Reshaping a nanobody interface against HypA

The target is the hydrogenase maturation factor HypA from Desulfovibrionaceae: MHEISLMSDIMRIATEELVRHGGRRLTLVRVRYGVLNQIVPDAMRMAFDAFIAGTPHEGAALELKEEPLRLRCRGCGKEREAASREEMFRPCPSCGKFAGFECRAGDGIFLDHLEAE

The starting binder is a nanobody: QVQLVETGGGSVQAGDSLTLSCAASERISSFVNIGWYRQVPGKEREPVAALTVLIDVKNYADSVEGRFTISRDNAKNTMYLRMSSLKPEDTAVYYCAAVSLSPARGMQRYWGQGTQVTVSS

The predicted pose of the binder on its target:
Amino acid sequence: MHEISLMSDIMRIATEELVRHGGRRLTLVRVRYGVLNQIVPDAMRMAFDAFIAGTPHEGAALELKEEPLRLRCRGCGKEREAASREEMFRPCPSCGKFAGFECRAGDGIFLDHLEAE
Amino acid sequence: QVQLVETGGGSVQAGDSLTLSCAASERISSFVNIGWYRQVPGKEREPVAALTVLIDVKNYADSVEGRFTISRDNAKNTMYLRMSSLKPEDTAVYYCAAVSLSPARGMQRYWGQGTQVTVSS
Repeated sequence: MHEISLMSDIMRIATEELVRHGGRRLTLVRVRYGVLNQIVPDAMRMAFDAFIAGTPHEGAALELKEEPLRLRCRGCGKEREAASREEMFRPCPSCGKFAGFECRAGDGIFLDHLEAE
Repeated sequence: QVQLVETGGGSVQAGDSLTLSCAASERISSFVNIGWYRQVPGKEREPVAALTVLIDVKNYADSVEGRFTISRDNAKNTMYLRMSSLKPEDTAVYYCAAVSLSPARGMQRYWGQGTQVTVSS
């Protein structure tokens, strides 16, 4: 399952950070992810619950924060938010050119924040 | 149906060491978490040690930190709890546990039948 692999990467980072800060129990994990990753939130929550079951972290909250896609036209340099990947295959709405787009944000998955005791 | 079978329990003296084993009917790598719980009569079952299998991270209850070690042998489908410097308050029935996750069935939790550990002063 795609979300199990992603959550595995997130939880590895979270537990490394927990040790670094001397904490013993996570209470909150916030994941920031881009719309391009096509994350299923319920699957991410199920994966999180499975990773913390039977551990001291059981009961920790998971917050999921979706980032919009931000594109910069390679022709004119204008940046904008895009709702979907499909907008990358259209002419630039500002200059009209089919010069392509640089993705400035909305294509990553990150551990954004954690809280621990 | 996943089956977990604990062995290695018994009676020992305070300060002794004891190793519990838990044989699984499936590969350890098929679980997200494996761990050990214990229960004293009249109290709720409490977590003792856990291993998050995919990232190889171990967690321990404060009361056993530094004295107990969870480990696994994937080739034998077996997990272990090595207990050292045992104290009378470690007396309990010890249970191994495992958690699996699949798209079809969601999260499933499995338990062994338990093994008694008794520590005399």

The site is largely helical. HypA offers a hydrophobic surface around Ile4, Met11, Met46, Ala50 and Phe51, a loop from Ala53 to Pro56, and the charged Arg24. Numbering runs sequentially along each chain, with no antibody scheme. Every mutation is in the binder, and each variant is built on the running best, initially the starting design. All structures and binding changes here come from computation, not experiment.

Problem: Binder Ile55 in CDR2 rests against target Ser8, Met11 and Arg12, and Leu101 in CDR3 against target Met1, Ile4, Met46 and Ala47. After Ile55→Val and Leu101→Arg, is predicted binding tighter or weaker?

Solution: Much weaker, it seems, with no reliable placement on HypA. Arginine probably fits poorly among nonpolar neighbours, though the shorter valine may also contribute.

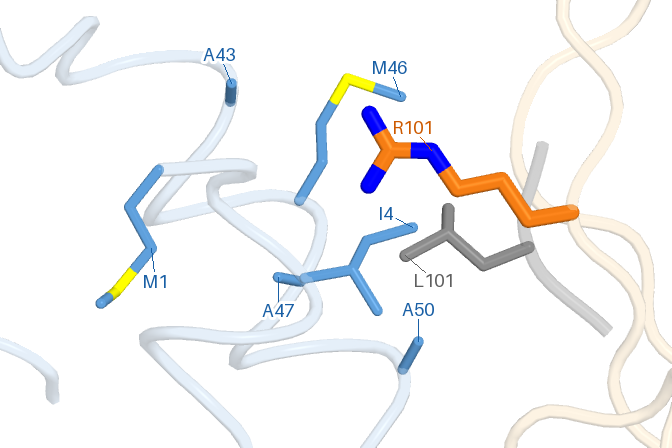
Leu101→Arg near target Met1, Ile4 and Met46, with the old side chain gray, the new one orange and target residues blue. In every panel, a dashed line is a polar contact in that particular model; the text goes by what most predictions agree on, which may be fewer bonds.

Problem: Binder Ala50 touches target Thr55, Val99 touches target Ala50, Leu101 sits by target Ile4, and Gly106 grazes target Met46. Does combining Ala50→Val, Val99→Leu, Leu101→Thr and Gly106→Pro gain or lose affinity?

Solution: It loses a great deal of predicted affinity, and its contacts are uncertain. Threonine offers less hydrophobic surface and proline restricts the loop, so either could be involved.

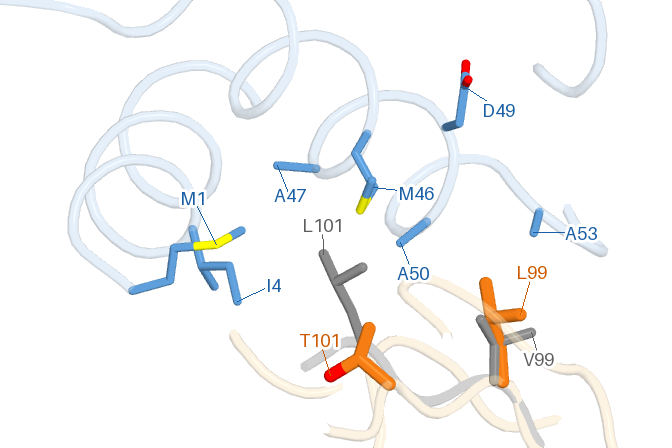
Leu101→Thr and Val99→Leu, overlaid on the earlier pose, near target Ile4, Met46 and Ala50.

Problem: In CDR2, Leu54 leans on target Phe51, while Val57 only brushes target Thr15. In short, what is the expected effect of Leu54→Phe with Val57→Tyr?

Solution: Binding is expected to fall sharply. No convincing complex emerges, perhaps because two added aromatic rings crowd the target's helices.

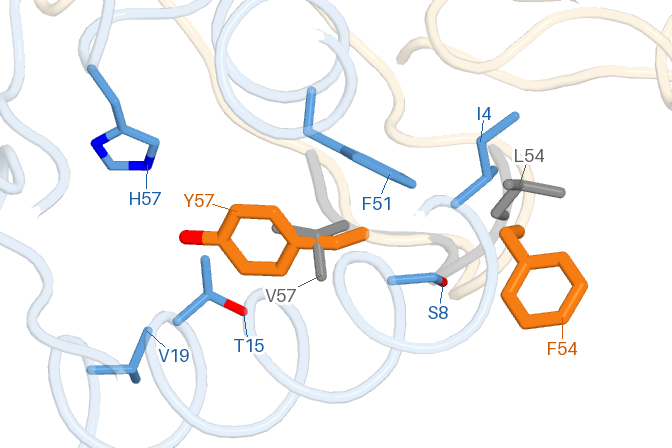
Leu54→Phe and Val57→Tyr near target Ser8, Thr15 and Phe51.

Problem: Asn33 in CDR1 hydrogen bonds to the backbone of target Ala50 and Ala53, while binder Val99, Leu101 and Gly106 line the target helix bearing Met46 and Ala50. True or false: Asn33→Trp, Val99→Phe, Leu101→Phe and Gly106→Lys together change binding very little.

Solution: False; predicted binding deteriorates badly, leaving no dependable structure. Tryptophan cannot reproduce the amide's hydrogen bonding, and four larger side chains may not fit.

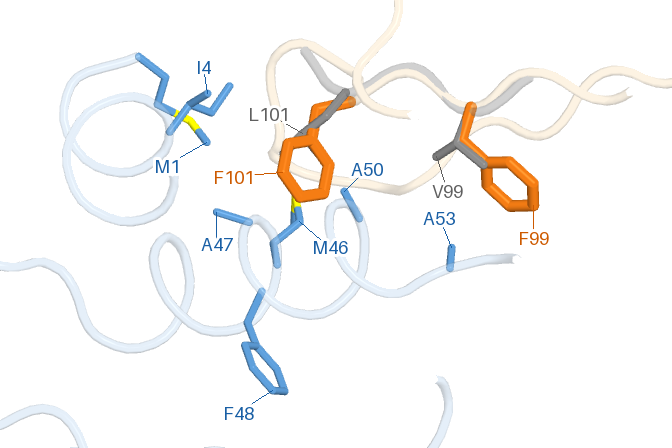
Leu101→Phe and Val99→Phe, overlaid on the earlier pose, near target Ile4, Met46 and Ala50.

Problem: Binder Asn33 holds the target backbone, and Ile55 lies along target Ser8, Met11 and Arg12. Would a variant with Asn33→Ser and Ile55→Thr outcompete the running best?

Solution: No, it is predicted to lose by a wide margin, with no clear binding mode. Serine may be too short for the backbone bonds, and threonine too polar to replace isoleucine.

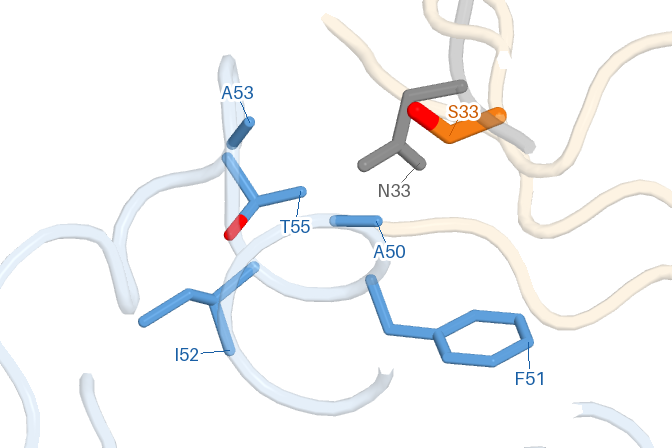
Asn33→Ser near target Ala50, Phe51 and Ala53.

Problem: Val32 in CDR1 contacts target Ala50 and Phe51, next to the hydrogen-bonding Asn33. Binder Ala50 meets target Thr55, and Leu101 the target's Ile4 and Met46 patch. After Val32→Ala, Asn33→His, Ala50→Pro and Leu101→Phe, does the binder hold on more or less tightly?

Solution: Far less tightly, the prediction suggests. Without a trustworthy structure the cause is open, since packing, hydrogen bonding and backbone shape could all suffer.

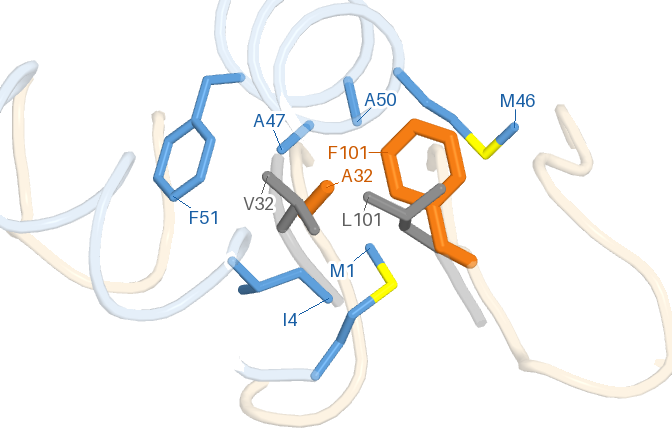
Leu101→Phe and Val32→Ala, overlaid on the earlier pose, near target Met46, Ala50 and Phe51.

Problem: Binder Val32, Ile55 and Leu101 cover the target's helices, and Arg109 forms a salt bridge with target Glu58. Explain whether Val32→Ala, Ile55→Leu, Leu101→Ile and Arg109→Pro together gain or lose affinity.

Solution: Computed affinity drops steeply, and the binder's position is unresolved. Proline cannot form the salt bridge, and three reshaped hydrophobic contacts may add to the cost.

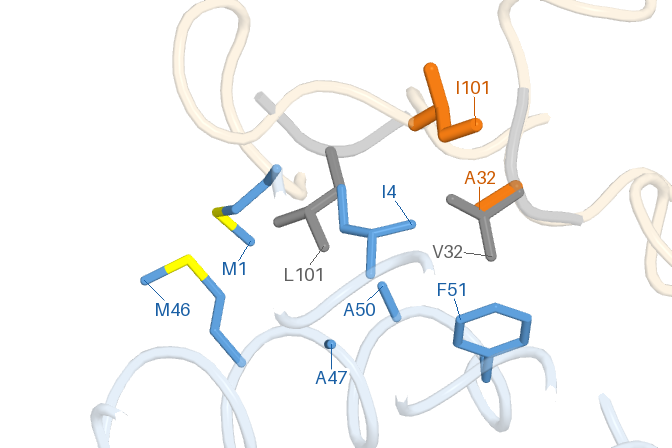
Leu101→Ile and Val32→Ala, overlaid on the earlier pose, near target Ile4, Ala50 and Phe51.

Problem: Binder Leu54 touches target Phe51, and Val99 touches target Ala50. What should we expect from Leu54→Lys with Val99→Ala?

Solution: Binding is expected to diminish greatly, with no credible fit. Adding a charge and trimming a side chain plausibly weakens the nonpolar cover over these adjacent target residues.

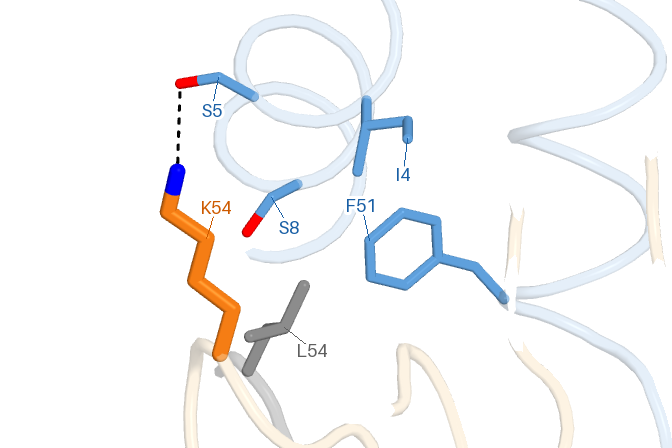
Leu54→Lys near target Ile4, Ser8 and Phe51.

Problem: Binder Asn59 rests on target Pro56, while Ile55, Val99 and Leu101 meet the helices around target Met11, Ala50 and Met46. True or false: Ile55→Val, Asn59→Trp, Val99→Met and Leu101→Phe leave binding much as it is.

Solution: False; modelled binding is far worse, and no new contacts can be assigned. Three mutations add bulk, so crowding is a reasonable guess.

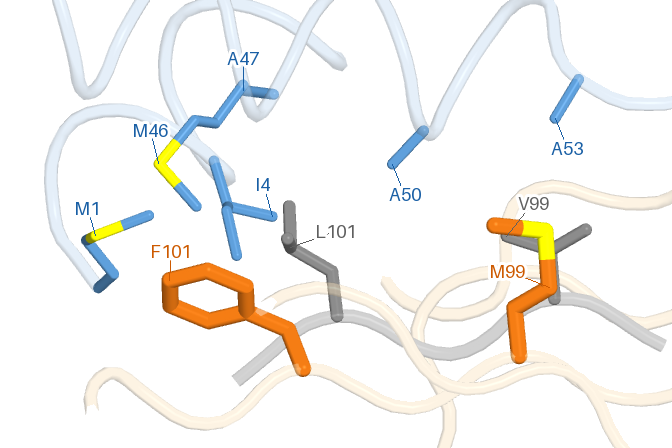
Leu101→Phe and Val99→Met near target Ile4, Met46 and Ala50.

Problem: Binder Ala50 contacts target Thr55, Val57 skims target Thr15, Pro103 meets target Met1, and Arg109 pairs with target Glu58. Would a variant with Ala50→Asn, Val57→Tyr, Pro103→Tyr and Arg109→Phe outcompete the running best?

Solution: No, it is predicted to fall far behind, without a settled orientation. Three new aromatic rings may be hard to accommodate, though no single mutation can be blamed.

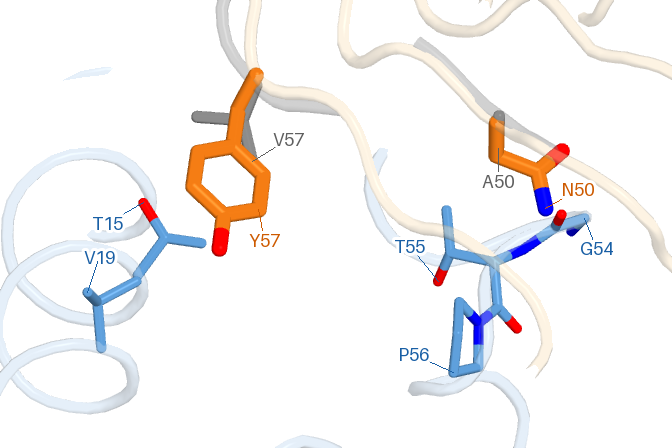
Val57→Tyr and Ala50→Asn, overlaid on the earlier pose, near target Thr15, Gly54 and Thr55.

Problem: Binder Ala50 puts its methyl group against target Thr55. After Ala50→Asn alone, is binding stronger or weaker?

Solution: Apparently neither; predicted binding looks unchanged, so the starting design remains the running best. The asparagine hydrogen bonds to the backbone of target Ala53 and touches target Gly54 and Thr55. The new bond may only repay the cost of stripping water from the amide.

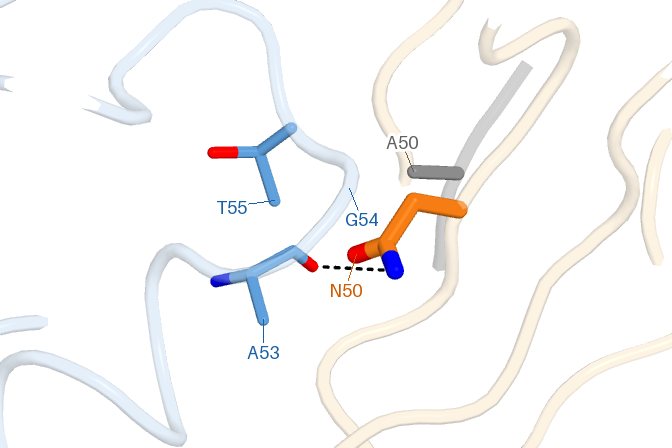
Ala50→Asn beside target Ala53, Gly54 and Thr55.

Problem: Thr52 in CDR2 contacts target Phe51, and binder Leu101 contacts target Met1, Ile4, Met46 and Ala47. Does Thr52→His with Leu101→Val gain or lose affinity?

Solution: It gains predicted affinity and becomes the running best. His52 stays on target Phe51, and Val101 keeps all of leucine's partners except Ala47. Binder Val32 now reaches target Ile4 and Ile55 reaches target Phe51, while binder Val32 and Leu54 leave that ring and binder Ala50 loosens from target Thr55. The interface may settle into a better fit, but neither mutation can take sole credit.

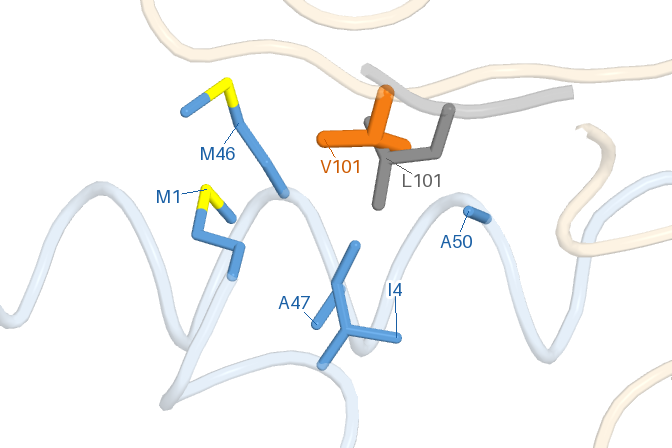
Leu101→Val near target Met1, Ile4, Met46 and Ala47.

Problem: Binder His52 now lies against target Phe51. Briefly, what is the expected effect of His52→Glu?

Solution: It is expected to enhance binding, and Glu52 joins Val101 in the running best. Glutamate still touches target Phe51, binder Val32 and Leu54 return to that ring, and Ile55 picks up contact with target Met11. Glu52 shows no salt bridge, so the benefit may come from letting its neighbours pack more closely.

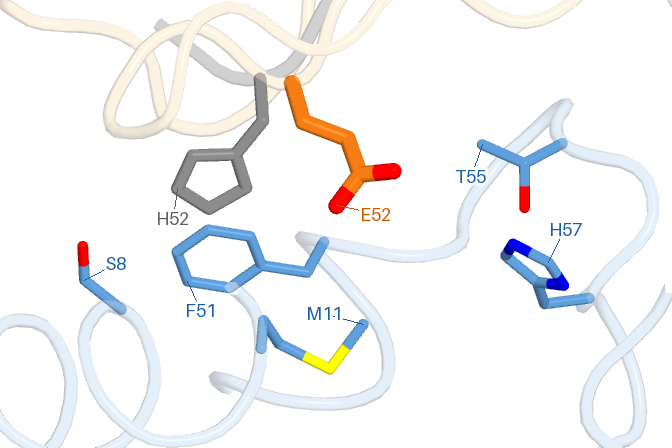
His52→Glu near target Met11, Phe51 and His57.

Problem: Binder Ile55 spans target Ser8, Met11, Arg12 and Phe51. In CDR3, Val99 meets target Ala50, Val101 meets target Met1, Ile4 and Met46, and Arg109 pairs with target Glu58. True or false: Ile55→Arg, Val99→Ile, Val101→Ile and Arg109→His make little difference.

Solution: False; predicted binding deteriorates severely, with no reliable complex. Arginine at 55 could be repelled by target Arg12, although the other three mutations may matter too.

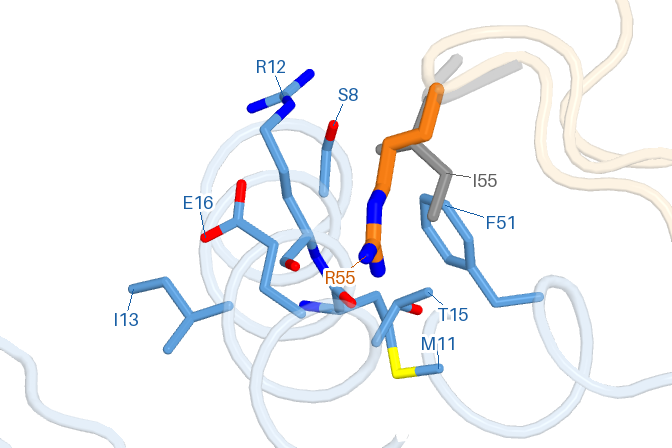
Ile55→Arg, overlaid on the earlier pose, near target Met11, Arg12 and Phe51.

Problem: Binder Glu52 sits against the aromatic ring of target Phe51. Would the Glu52→Leu variant outcompete the running best?

Solution: No, the prediction is that it would lose. Leucine keeps the contact, but binder Leu54 and Ile55 both leave target Phe51, with Leu54 moving to target Ser8. Leucine suits a phenyl ring chemically, yet here its branched shape may displace its neighbours.

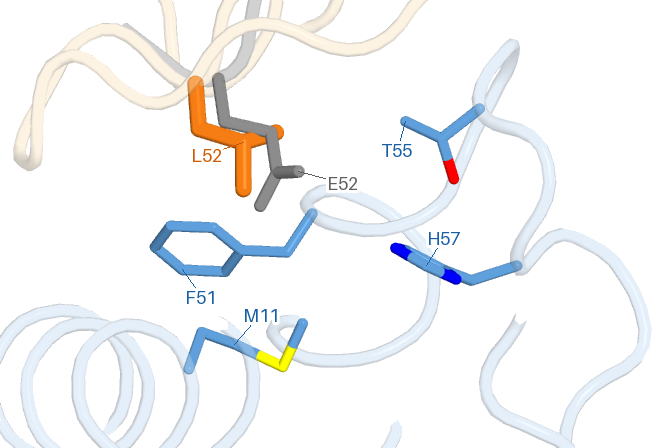
Glu52→Leu near target Met11, Phe51 and His57.

Problem: The running best still has Glu52 against target Phe51. After Glu52→Ala, does it bind more or less tightly?

Solution: Apparently neither; computed binding is about the same, and Glu52 stays. Alanine also touches target Phe51, so the charge seems dispensable. Binder Leu54 again trades target Phe51 for Ser8, but Ile55 keeps its hold on the ring, hinting that this contact matters more.

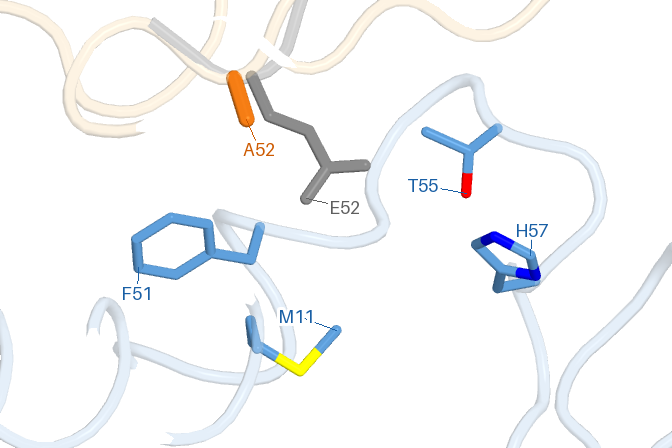
Glu52→Ala near target Met11, Phe51 and His57.

Problem: Binder Ala50 lightly brushes target Ala53, Gly54 and Thr55. Binder Glu52 and Leu54 touch target Phe51, and Asn59 rests on target Thr55 and Pro56. Explain whether Ala50→Asn, Glu52→Leu, Leu54→Pro and Asn59→Thr together gain or lose affinity.

Solution: The variant gains predicted affinity and becomes the running best. Asn50 hydrogen bonds to the backbone of target Ala53 and touches target Gly54. Leu52 and Pro54 share target Phe51, while Thr59 keeps target Thr55 and Pro56. Binder Glu65 regains a salt bridge to target Arg24 that the starting design had, and Val57 leaves target Thr15. Earlier, Asn50 alone was neutral and Leu52 alone unfavorable, so context probably matters. Perhaps the compact proline makes room for leucine, but no variant isolates that effect.

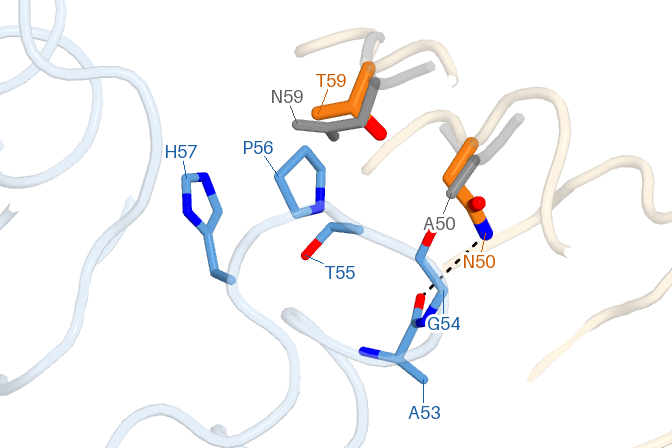
Asn59→Thr and Ala50→Asn along the target loop at Ala53, Gly54, Thr55 and Pro56.

This last variant is the overall best, predicted to bind far better than the start and with a confidently modelled interface. Relative to the start, it carries Ala50→Asn, Thr52→Leu, Leu54→Pro, Asn59→Thr and Leu101→Val.

Its sequence is: QVQLVETGGGSVQAGDSLTLSCAASERISSFVNIGWYRQVPGKEREPVANLLVPIDVKTYADSVEGRFTISRDNAKNTMYLRMSSLKPEDTAVYYCAAVSVSPARGMQRYWGQGTQVTVSS

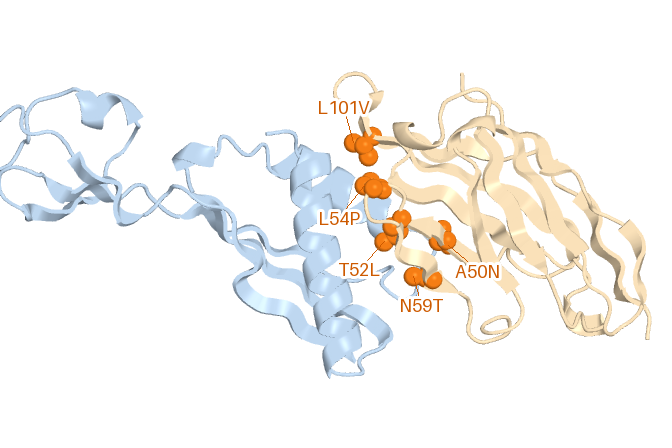
The final complex, with HypA pale blue, the binder pale orange and the mutated side chains as orange spheres.

The predictions favor modest nonpolar side chains over HypA's helices. Binder Val32, Leu52, Pro54 and Ile55 surround target Phe51, with Ile55 also reaching target Ser8, Met11 and Arg12. Binder Val99 and Met107 cover target Ala50, and Val101 meets target Ile4 and Met46. Position 52 is best chosen with its neighbours, since glutamate or alanine does better than leucine while Leu54 is present.

Around the target loop, they favor small polar residues: Asn33 and Asn50 to hydrogen bond with the backbone, and Thr59 against target Thr55 and Pro56. The framework adds Tyr37 and Pro47 on target Gly54, and the acidic Asp62 and Glu65 opposite target Arg24.

They disfavor combinations that add large aromatic rings, put positive charge at binder positions 54, 55 or 101, or replace Asn33, Ile55 or Val99. All such variants carry several mutations, so these are cautions about combinations, and the cost of each single change remains unknown.